Side-chain requirements of a minibinder against a universal stress protein

The target is a universal stress protein from Pseudomonadota: MYTKILVPVDGSPTSDRAVAEAAKLAVTCSARVQLLHVLDMTAYANGFEQAAIYFDQIRPHALRAAEELLAKAQAKMAFSGVPIDTELREITGGRVANIIVERALAAGADLIVMGTHGRRGIERMLMGSDAELVARTSPVPVLLVRHPPHA

The starting design is a 91-residue minibinder: GKYTIFAFYRPGKGPGSFDFKVIIFKENGSQPAAIIVFDDDEAEVEIEVDDDEGTYEVTVKLKADIAKKTLEATIETDEDEETYTVPLQKV

In silico complex, binder last:
Amino acid sequence: MYTKILVPVDGSPTSDRAVAEAAKLAVTCSARVQLLHVLDMTAYANGFEQAAIYFDQIRPHALRAAEELLAKAQAKMAFSGVPIDTELREITGGRVANIIVERALAAGADLIVMGTHGRRGIERMLMGSDAELVARTSPVPVLLVRHPPHA
Amino acid sequence: GKYTIFAFYRPGKGPGSFDFKVIIFKENGSQPAAIIVFDDDEAEVEIEVDDDEGTYEVTVKLKADIAKKTLEATIETDEDEETYTVPLQKV
Repeated sequence: MYTKILVPVDGSPTSDRAVAEAAKLAVTCSARVQLLHVLDMTAYANGFEQAAIYFDQIRPHALRAAEELLAKAQAKMAFSGVPIDTELREITGGRVANIIVERALAAGADLIVMGTHGRRGIERMLMGSDAELVARTSPVPVLLVRHPPHA
Repeated sequence: GKYTIFAFYRPGKGPGSFDFKVIIFKENGSQPAAIIVFDDDEAEVEIEVDDDEGTYEVTVKLKADIAKKTLEATIETDEDEETYTVPLQKV
């Protein structure tokens, strides 16, 4: 019986399905849920744009959007009565998959429920690199939720 | 609009040339839908976007105007076309 489920979310249809599956499982198990968004700002770390432009323009937009996607995901679970926490982690290097596993352990999660593809998934790919790495390295069970291919 | 677009330029490798970087966020997206770097005054790419209706491809046509300091982005689907004009910022 699971007691705490970590669900990485990125606002994609695949992550929305993962939230829905985690909600069903959490109700059945009387489990708590933690929603995690990893905001990967690595693309800007040594980029073209000056640091002032990054901090004044790009980062505020990305942070606002990250908080909104977490709030929307939490709202989708609100009818279930499941206890829900949210966490936003901003990184400027490293692997998103490593953060997912680290935060699952720190939260005391005994299950990770996540989509097979992130926001930039391609319908004909078998599995995104983050989902593959989480599945290979997680010390707790991982439930992978697939978004069906477009017709 | 449906997209938030940031556009930047810097001196390029050749005399009188420029490098451009365009970052495109879908409304409420925390990660870019695209980051496009180019060194001509025009570029065209296909990108994948997600929304509540699903995942689909759009064509992005970019036109940089150094004299006006603007970047024009035209985002096309099979049914729709939207054009955005944003400041082109020197870095």

The site centres on the target's loop residues Tyr44, Phe48 and Glu49 and helical residues Ile53, Gln57, Ile58 and His61. The binder's first two strands cover this largely nonpolar surface, while its loop residue Ser30 hydrogen-bonds to target His37. All structures and outcomes here are computed, not measured. Each variant is built from and compared with the working design, initially the starting sequence.

1. Swapping Thr4 to Gln and Phe25 to Arg is predicted to destabilize the complex. Gln4 nearly loses target His61, while Arg25 keeps it but gives up target Ile58. A charged side chain may cover this patch poorly, though either swap could be responsible.

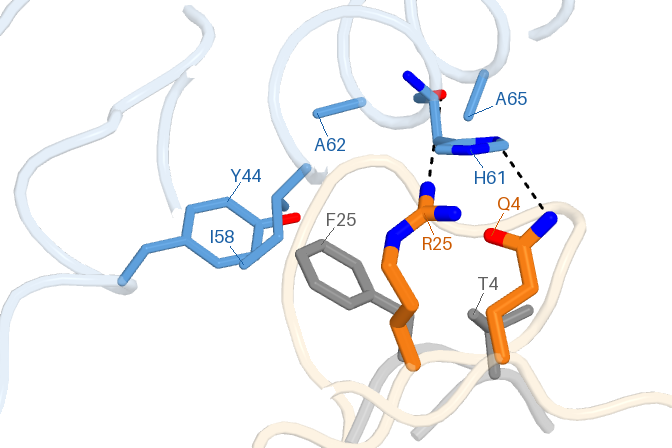
Phe25 to Arg and Thr4 to Gln near target Ile58 and His61, with old side chains gray, new ones orange and target residues blue. Each close-up shows one of several predicted models, with close polar atoms joined by dashes; the discussion ignores those that don't recur across predictions.

2. With Phe6 to Val, Phe8 to His and Tyr9 to Glu, computed binding goes down sharply. The two phenylalanines ordinarily cover target Phe48, Ile53, Gln57, Ile58 and His61. The variant cannot be placed reliably, so lost hydrophobic coverage is only a plausible explanation.

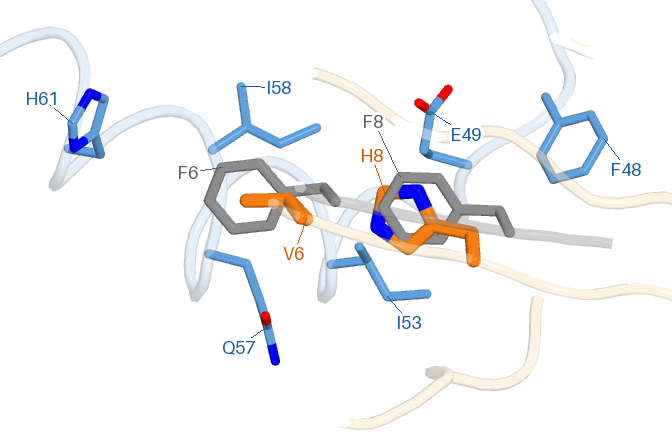
Phe8 to His and Phe6 to Val with target Phe48, Ile53 and Ile58.

3. Ser30 to Asp and Val91 to His make predicted binding weaker. Asp30 keeps the hydrogen bond to target His37 and adds a salt bridge to target Arg119, while His91 bonds to the target backbone. These gains leave the decline unexplained, although binder Phe8 loses target Phe48.

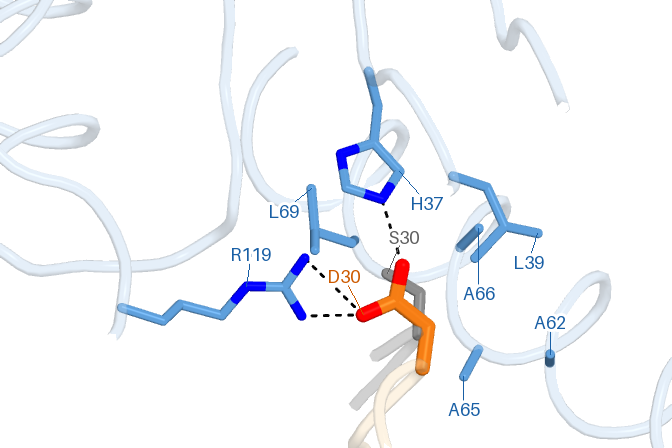
Ser30 to Asp among target His37, Leu39 and Arg119.

4. The variant carrying Thr4 to Ser, Gly29 to Asn and Ala33 to Gly is predicted to bind more weakly. Asn29 reaches target Arg119, but Ser4, lacking threonine's methyl group, only grazes target His61. Glycine at 33 may also loosen the binder's third strand.

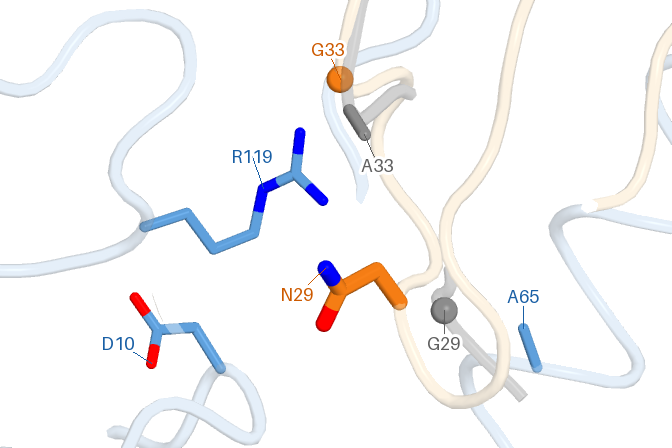
Gly29 to Asn and Ala33 to Gly with target Ala65 and Arg119.

5. Computed binding goes down with Phe8 to Ile, Arg10 to His and Phe25 to Leu. Both smaller hydrophobic residues lose target Ile58, and His10 lacks arginine's contact with target Phe48. New contacts with target Tyr44 apparently do not compensate.

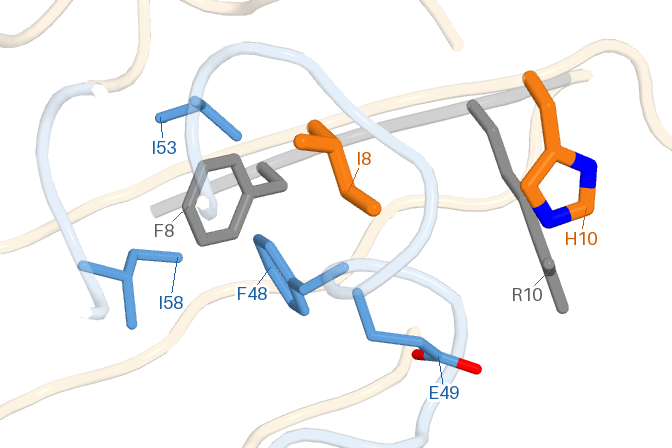
Phe8 to Ile and Arg10 to His near target Phe48 and Ile58.

6. Together, Phe8 to Met, Asp52 to Pro and Thr55 to Glu are predicted to stabilize the complex. In the first strand, Met8 lies against target Phe48 and Glu49, whereas phenylalanine meets Phe48, Ile53 and Ile58. Binder Pro52 and Glu55 only brush the target. Flexible methionine may fit better, or proline may stiffen its loop, but the effects cannot be separated. All three swaps enter the working design.

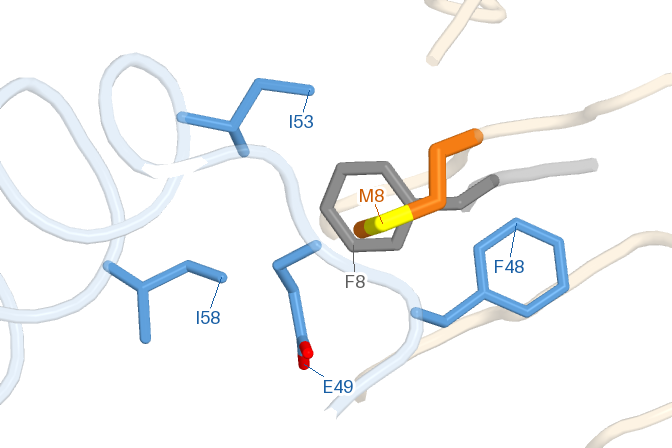
Phe8 to Met beside target Phe48, Glu49 and Ile53.

7. With Asn28 to Gly and Gly29 to Leu, predicted binding is stronger. These loop positions previously skim the target; now Leu29 rests on target Gly11 and Arg119, and binder Asp50 gains target Pro13. Glycine may let the loop turn so that its larger neighbour extends the interface. Both swaps are carried forward.

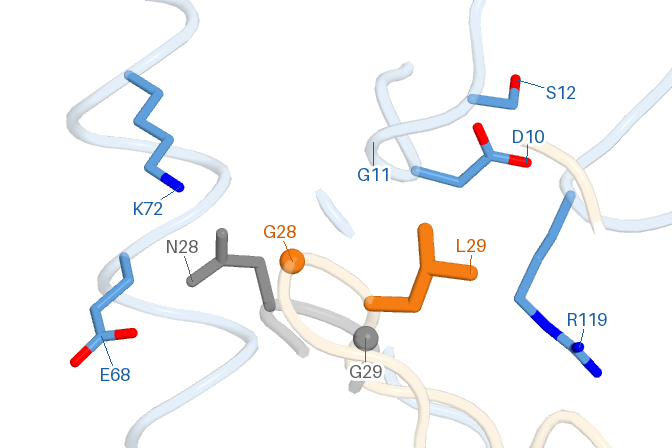
Gly29 to Leu and Asn28 to Gly near target Gly11 and Arg119.

8. Lys21 to Asn and Pro32 to Arg send computed binding down. Asn21, in the second strand, retains target Phe48 but loses the salt bridge to target Glu49. Arg32 replaces a backbone hydrogen bond to target Arg119 with a nearby like charge. Both changes look electrostatically unfavourable.

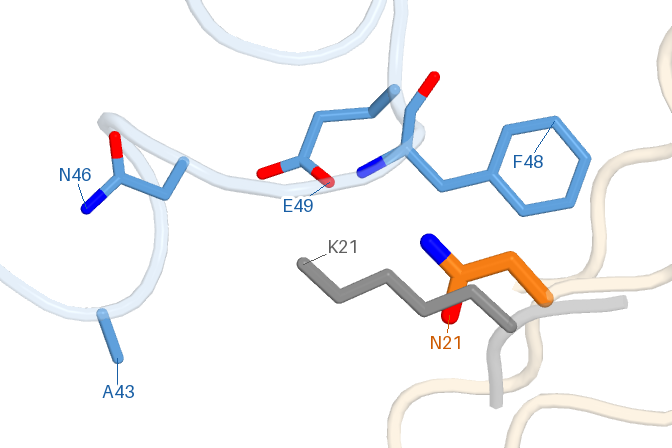
Lys21 to Asn beside target Phe48 and Glu49.

9. Predicted binding is much weaker after Asp19 to Asn, Ser30 to Asn and Asp50 to Gln. Positions 19 and 30 keep their partners, and position 50 moves from target Pro13 to Arg119. Binder Leu29 loses target Gly11, and binder Gln31 its hydrogen bond to the target's Asp40 backbone, suggesting a disturbed loop.

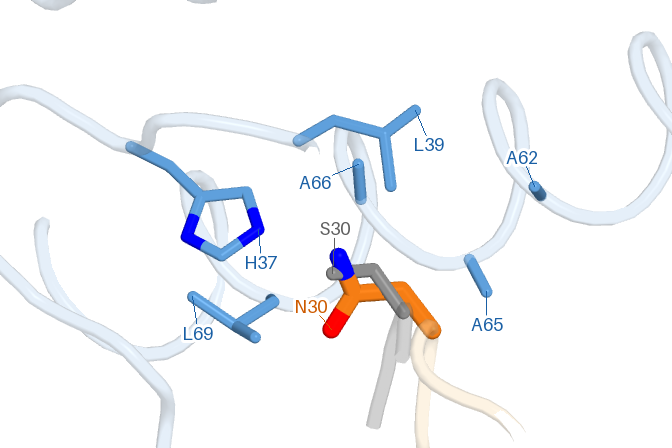
Ser30 to Asn among target His37, Ala65 and Ala66.

10. Combining Gln31 to Arg, Ala33 to Leu and Glu55 to Tyr is predicted to destabilize the complex greatly. Arg31 gives up glutamine's contacts with target Asp40 and Arg119, including the backbone hydrogen bond. Leu33 finds no lasting partner, and Tyr55 reaches target His150. The lost loop anchor is a likely cause, though not an isolated one.

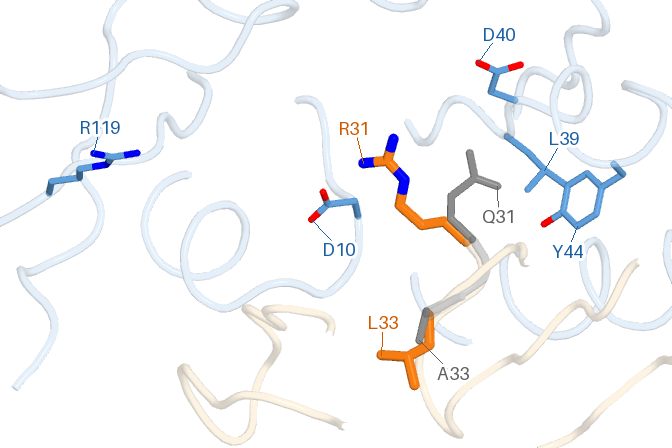
Gln31 to Arg and Ala33 to Leu with target Asp40, Tyr44 and Arg119.

11. With Ala33 to Gly, Asp50 to Ser and Asp51 to Glu, the binder is predicted to bind more weakly. Its fourth strand loses the contact between position 50 and target Pro13. Position 33 has no steady partner before or after, so any cost there may concern the fold.

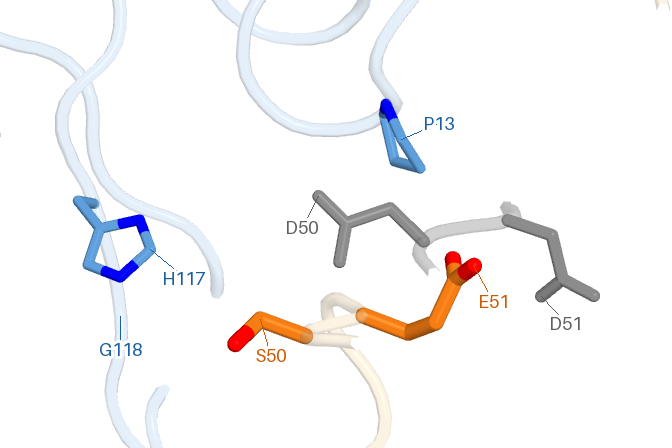
Asp50 to Ser and Asp51 to Glu near target Pro13 and His117, with the old binder laid onto the new pose.

12. Phe20 to Tyr and Leu29 to Gln leave computed binding essentially unchanged. Either ring at 20 only grazes target Phe48. Gln29 loses target Gly11 but keeps Arg119, suggesting that leucine itself is not essential. Neither swap is retained.

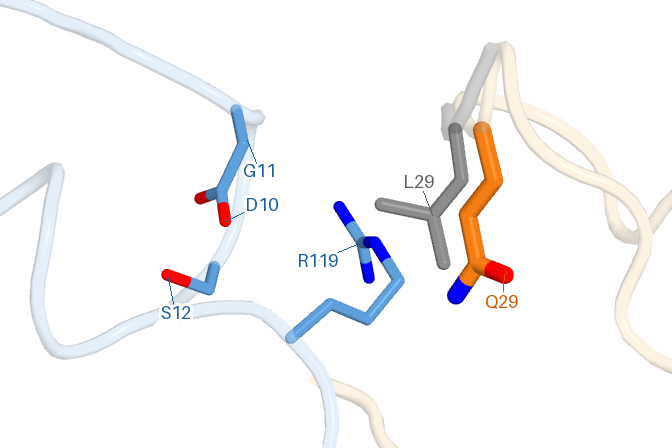
Leu29 to Gln beside target Gly11 and Arg119.

13. Computed binding goes down steeply with Phe6 to Tyr, Tyr9 to Phe and Lys21 to Phe. Tyr6 hydrogen-bonds to target His61 but leaves Ile58, and Phe21 loses both target Phe48 and the Glu49 salt bridge. Binder Met8 and Arg10 also release Phe48, so a loosened hold on this target loop probably contributes.

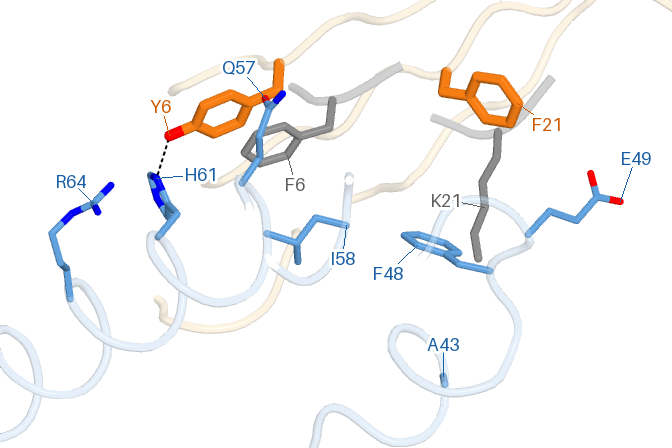
Phe6 to Tyr and Lys21 to Phe with target Phe48, Glu49 and His61.

14. Arg10 to Pro, Gln31 to Arg and Val91 to Ala give weaker predicted binding. Pro10 and Ala91 no longer cover target Phe48, and Arg31 again loses target Asp40. Proline may distort the first strand, but the binder also shifts on the target, obscuring individual effects.

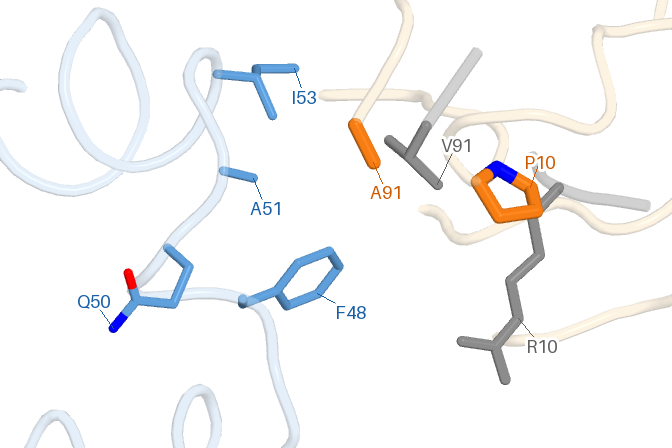
Val91 to Ala and Arg10 to Pro near target Phe48 and Gln50.

15. Swapping Glu27 to Lys, Gly28 to Asn and Leu29 to Gly is predicted to destabilize the complex. Gly29 forms a backbone hydrogen bond to target His61 but lacks leucine's contacts with target Gly11 and Arg119. This reversal supports the reading of variant 7, although Lys27 may also contribute.

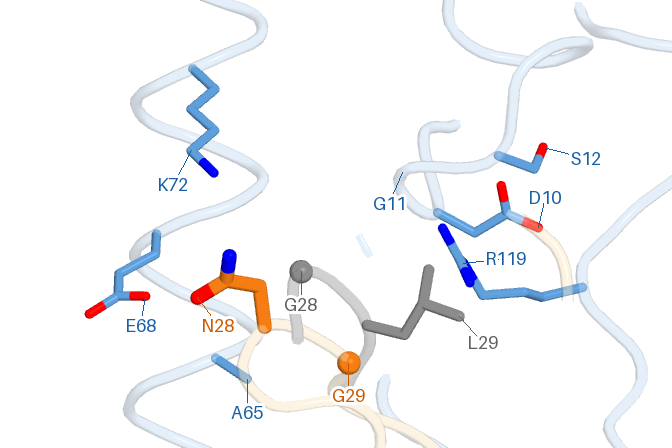
Leu29 to Gly and Gly28 to Asn with target Gly11, Ala65 and Arg119.

16. The variant with Phe6 to Leu and Lys21 to Glu is predicted to bind far more weakly. Leu6 keeps target Ile58 but loses Gln57 and His61, which the broader ring spans. Glu21 puts a negative charge beside target Glu49, probably turning attraction into repulsion.

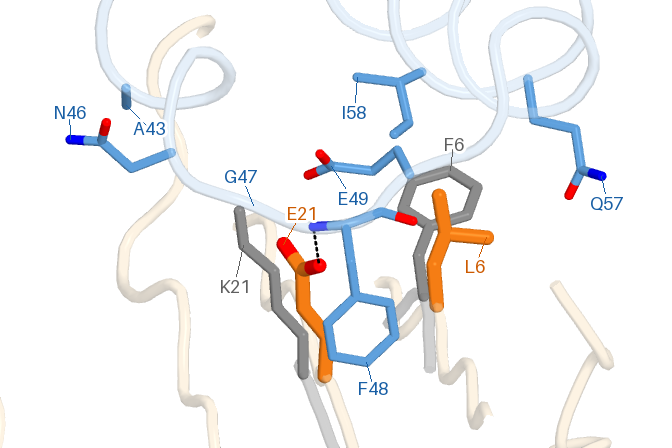
Lys21 to Glu and Phe6 to Leu near target Glu49, Gln57 and Ile58.

17. After Phe25 to Leu, Glu48 to Phe and Asp51 to Glu, predicted binding is much weaker. Leu25 keeps target His61 and adds Tyr44, but binder position 48, in the fourth strand, loses its salt bridge to target Arg120. Binder Met8 also leaves target Phe48 and Glu49. Either loss could matter.

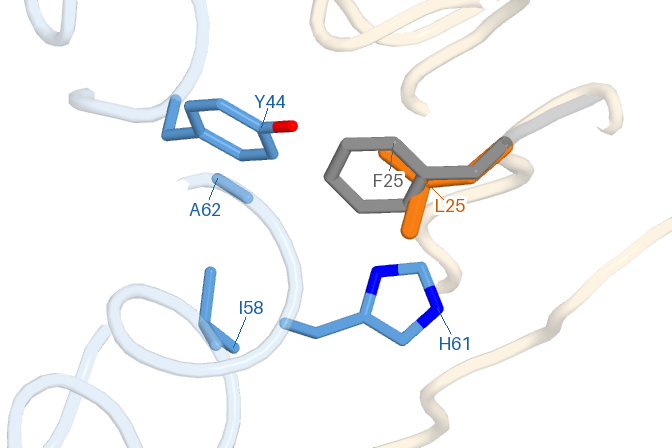
Phe25 to Leu among target Tyr44, Ile58 and His61.

18. Computed binding holds about steady with Phe20 to Leu and Glu55 to Leu. Position 20 stays marginal, and Leu55 removes a like charge near target Glu123 while scarcely reaching target Arg119. Both positions appear tolerant, and the working design is unchanged.

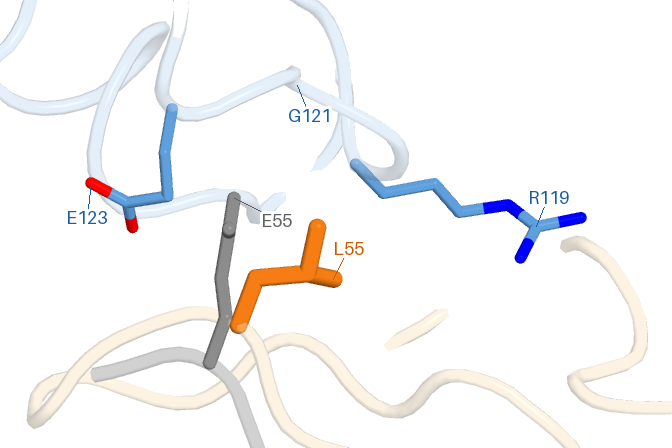
Glu55 to Leu near target Arg119 and Glu123.

The best design overall is variant 7, which carries Phe8 to Met, Asn28 to Gly, Gly29 to Leu, Asp52 to Pro and Thr55 to Glu. Its interface is modelled confidently, and it is predicted to bind far more tightly than the starting design.

Its sequence is: GKYTIFAMYRPGKGPGSFDFKVIIFKEGLSQPAAIIVFDDDEAEVEIEVDDPEGEYEVTVKLKADIAKKTLEATIETDEDEETYTVPLQKV

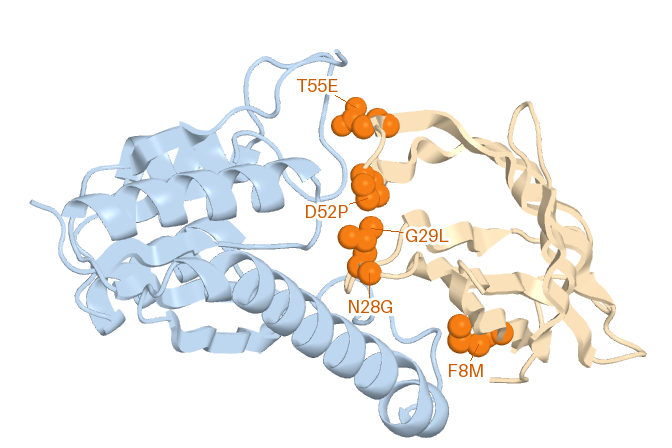
The whole final complex, with the target pale blue, the binder pale orange and side chains that differ from the start as orange spheres.

Because the swaps come in groups, preferences at single positions remain inferences. The predictions favour hydrophobic cover of the target's helical surface by binder Phe6, Ile23 and Phe25, with Thr4 against target His61. They also favour surrounding target Phe48 with binder Met8, Arg10, Asp19 and Val91. Complementary charges flank this core: binder Lys21 pairs with target Glu49, and binder Glu48 with target Arg120.

In the binder loop, the favoured pattern is Gly28, a longer side chain such as leucine or glutamine at 29, a small Ser30 against target His37, and Gln31 bonded to the target's Asp40 backbone. Binder Asp50 extends the interface to target Pro13. The predictions disfavour shrinking or adding polarity to the binder's rings at 6 and 25, breaking either salt bridge, placing arginine at 31 or 32, and introducing proline at 10 or glycine at 33 within its strands.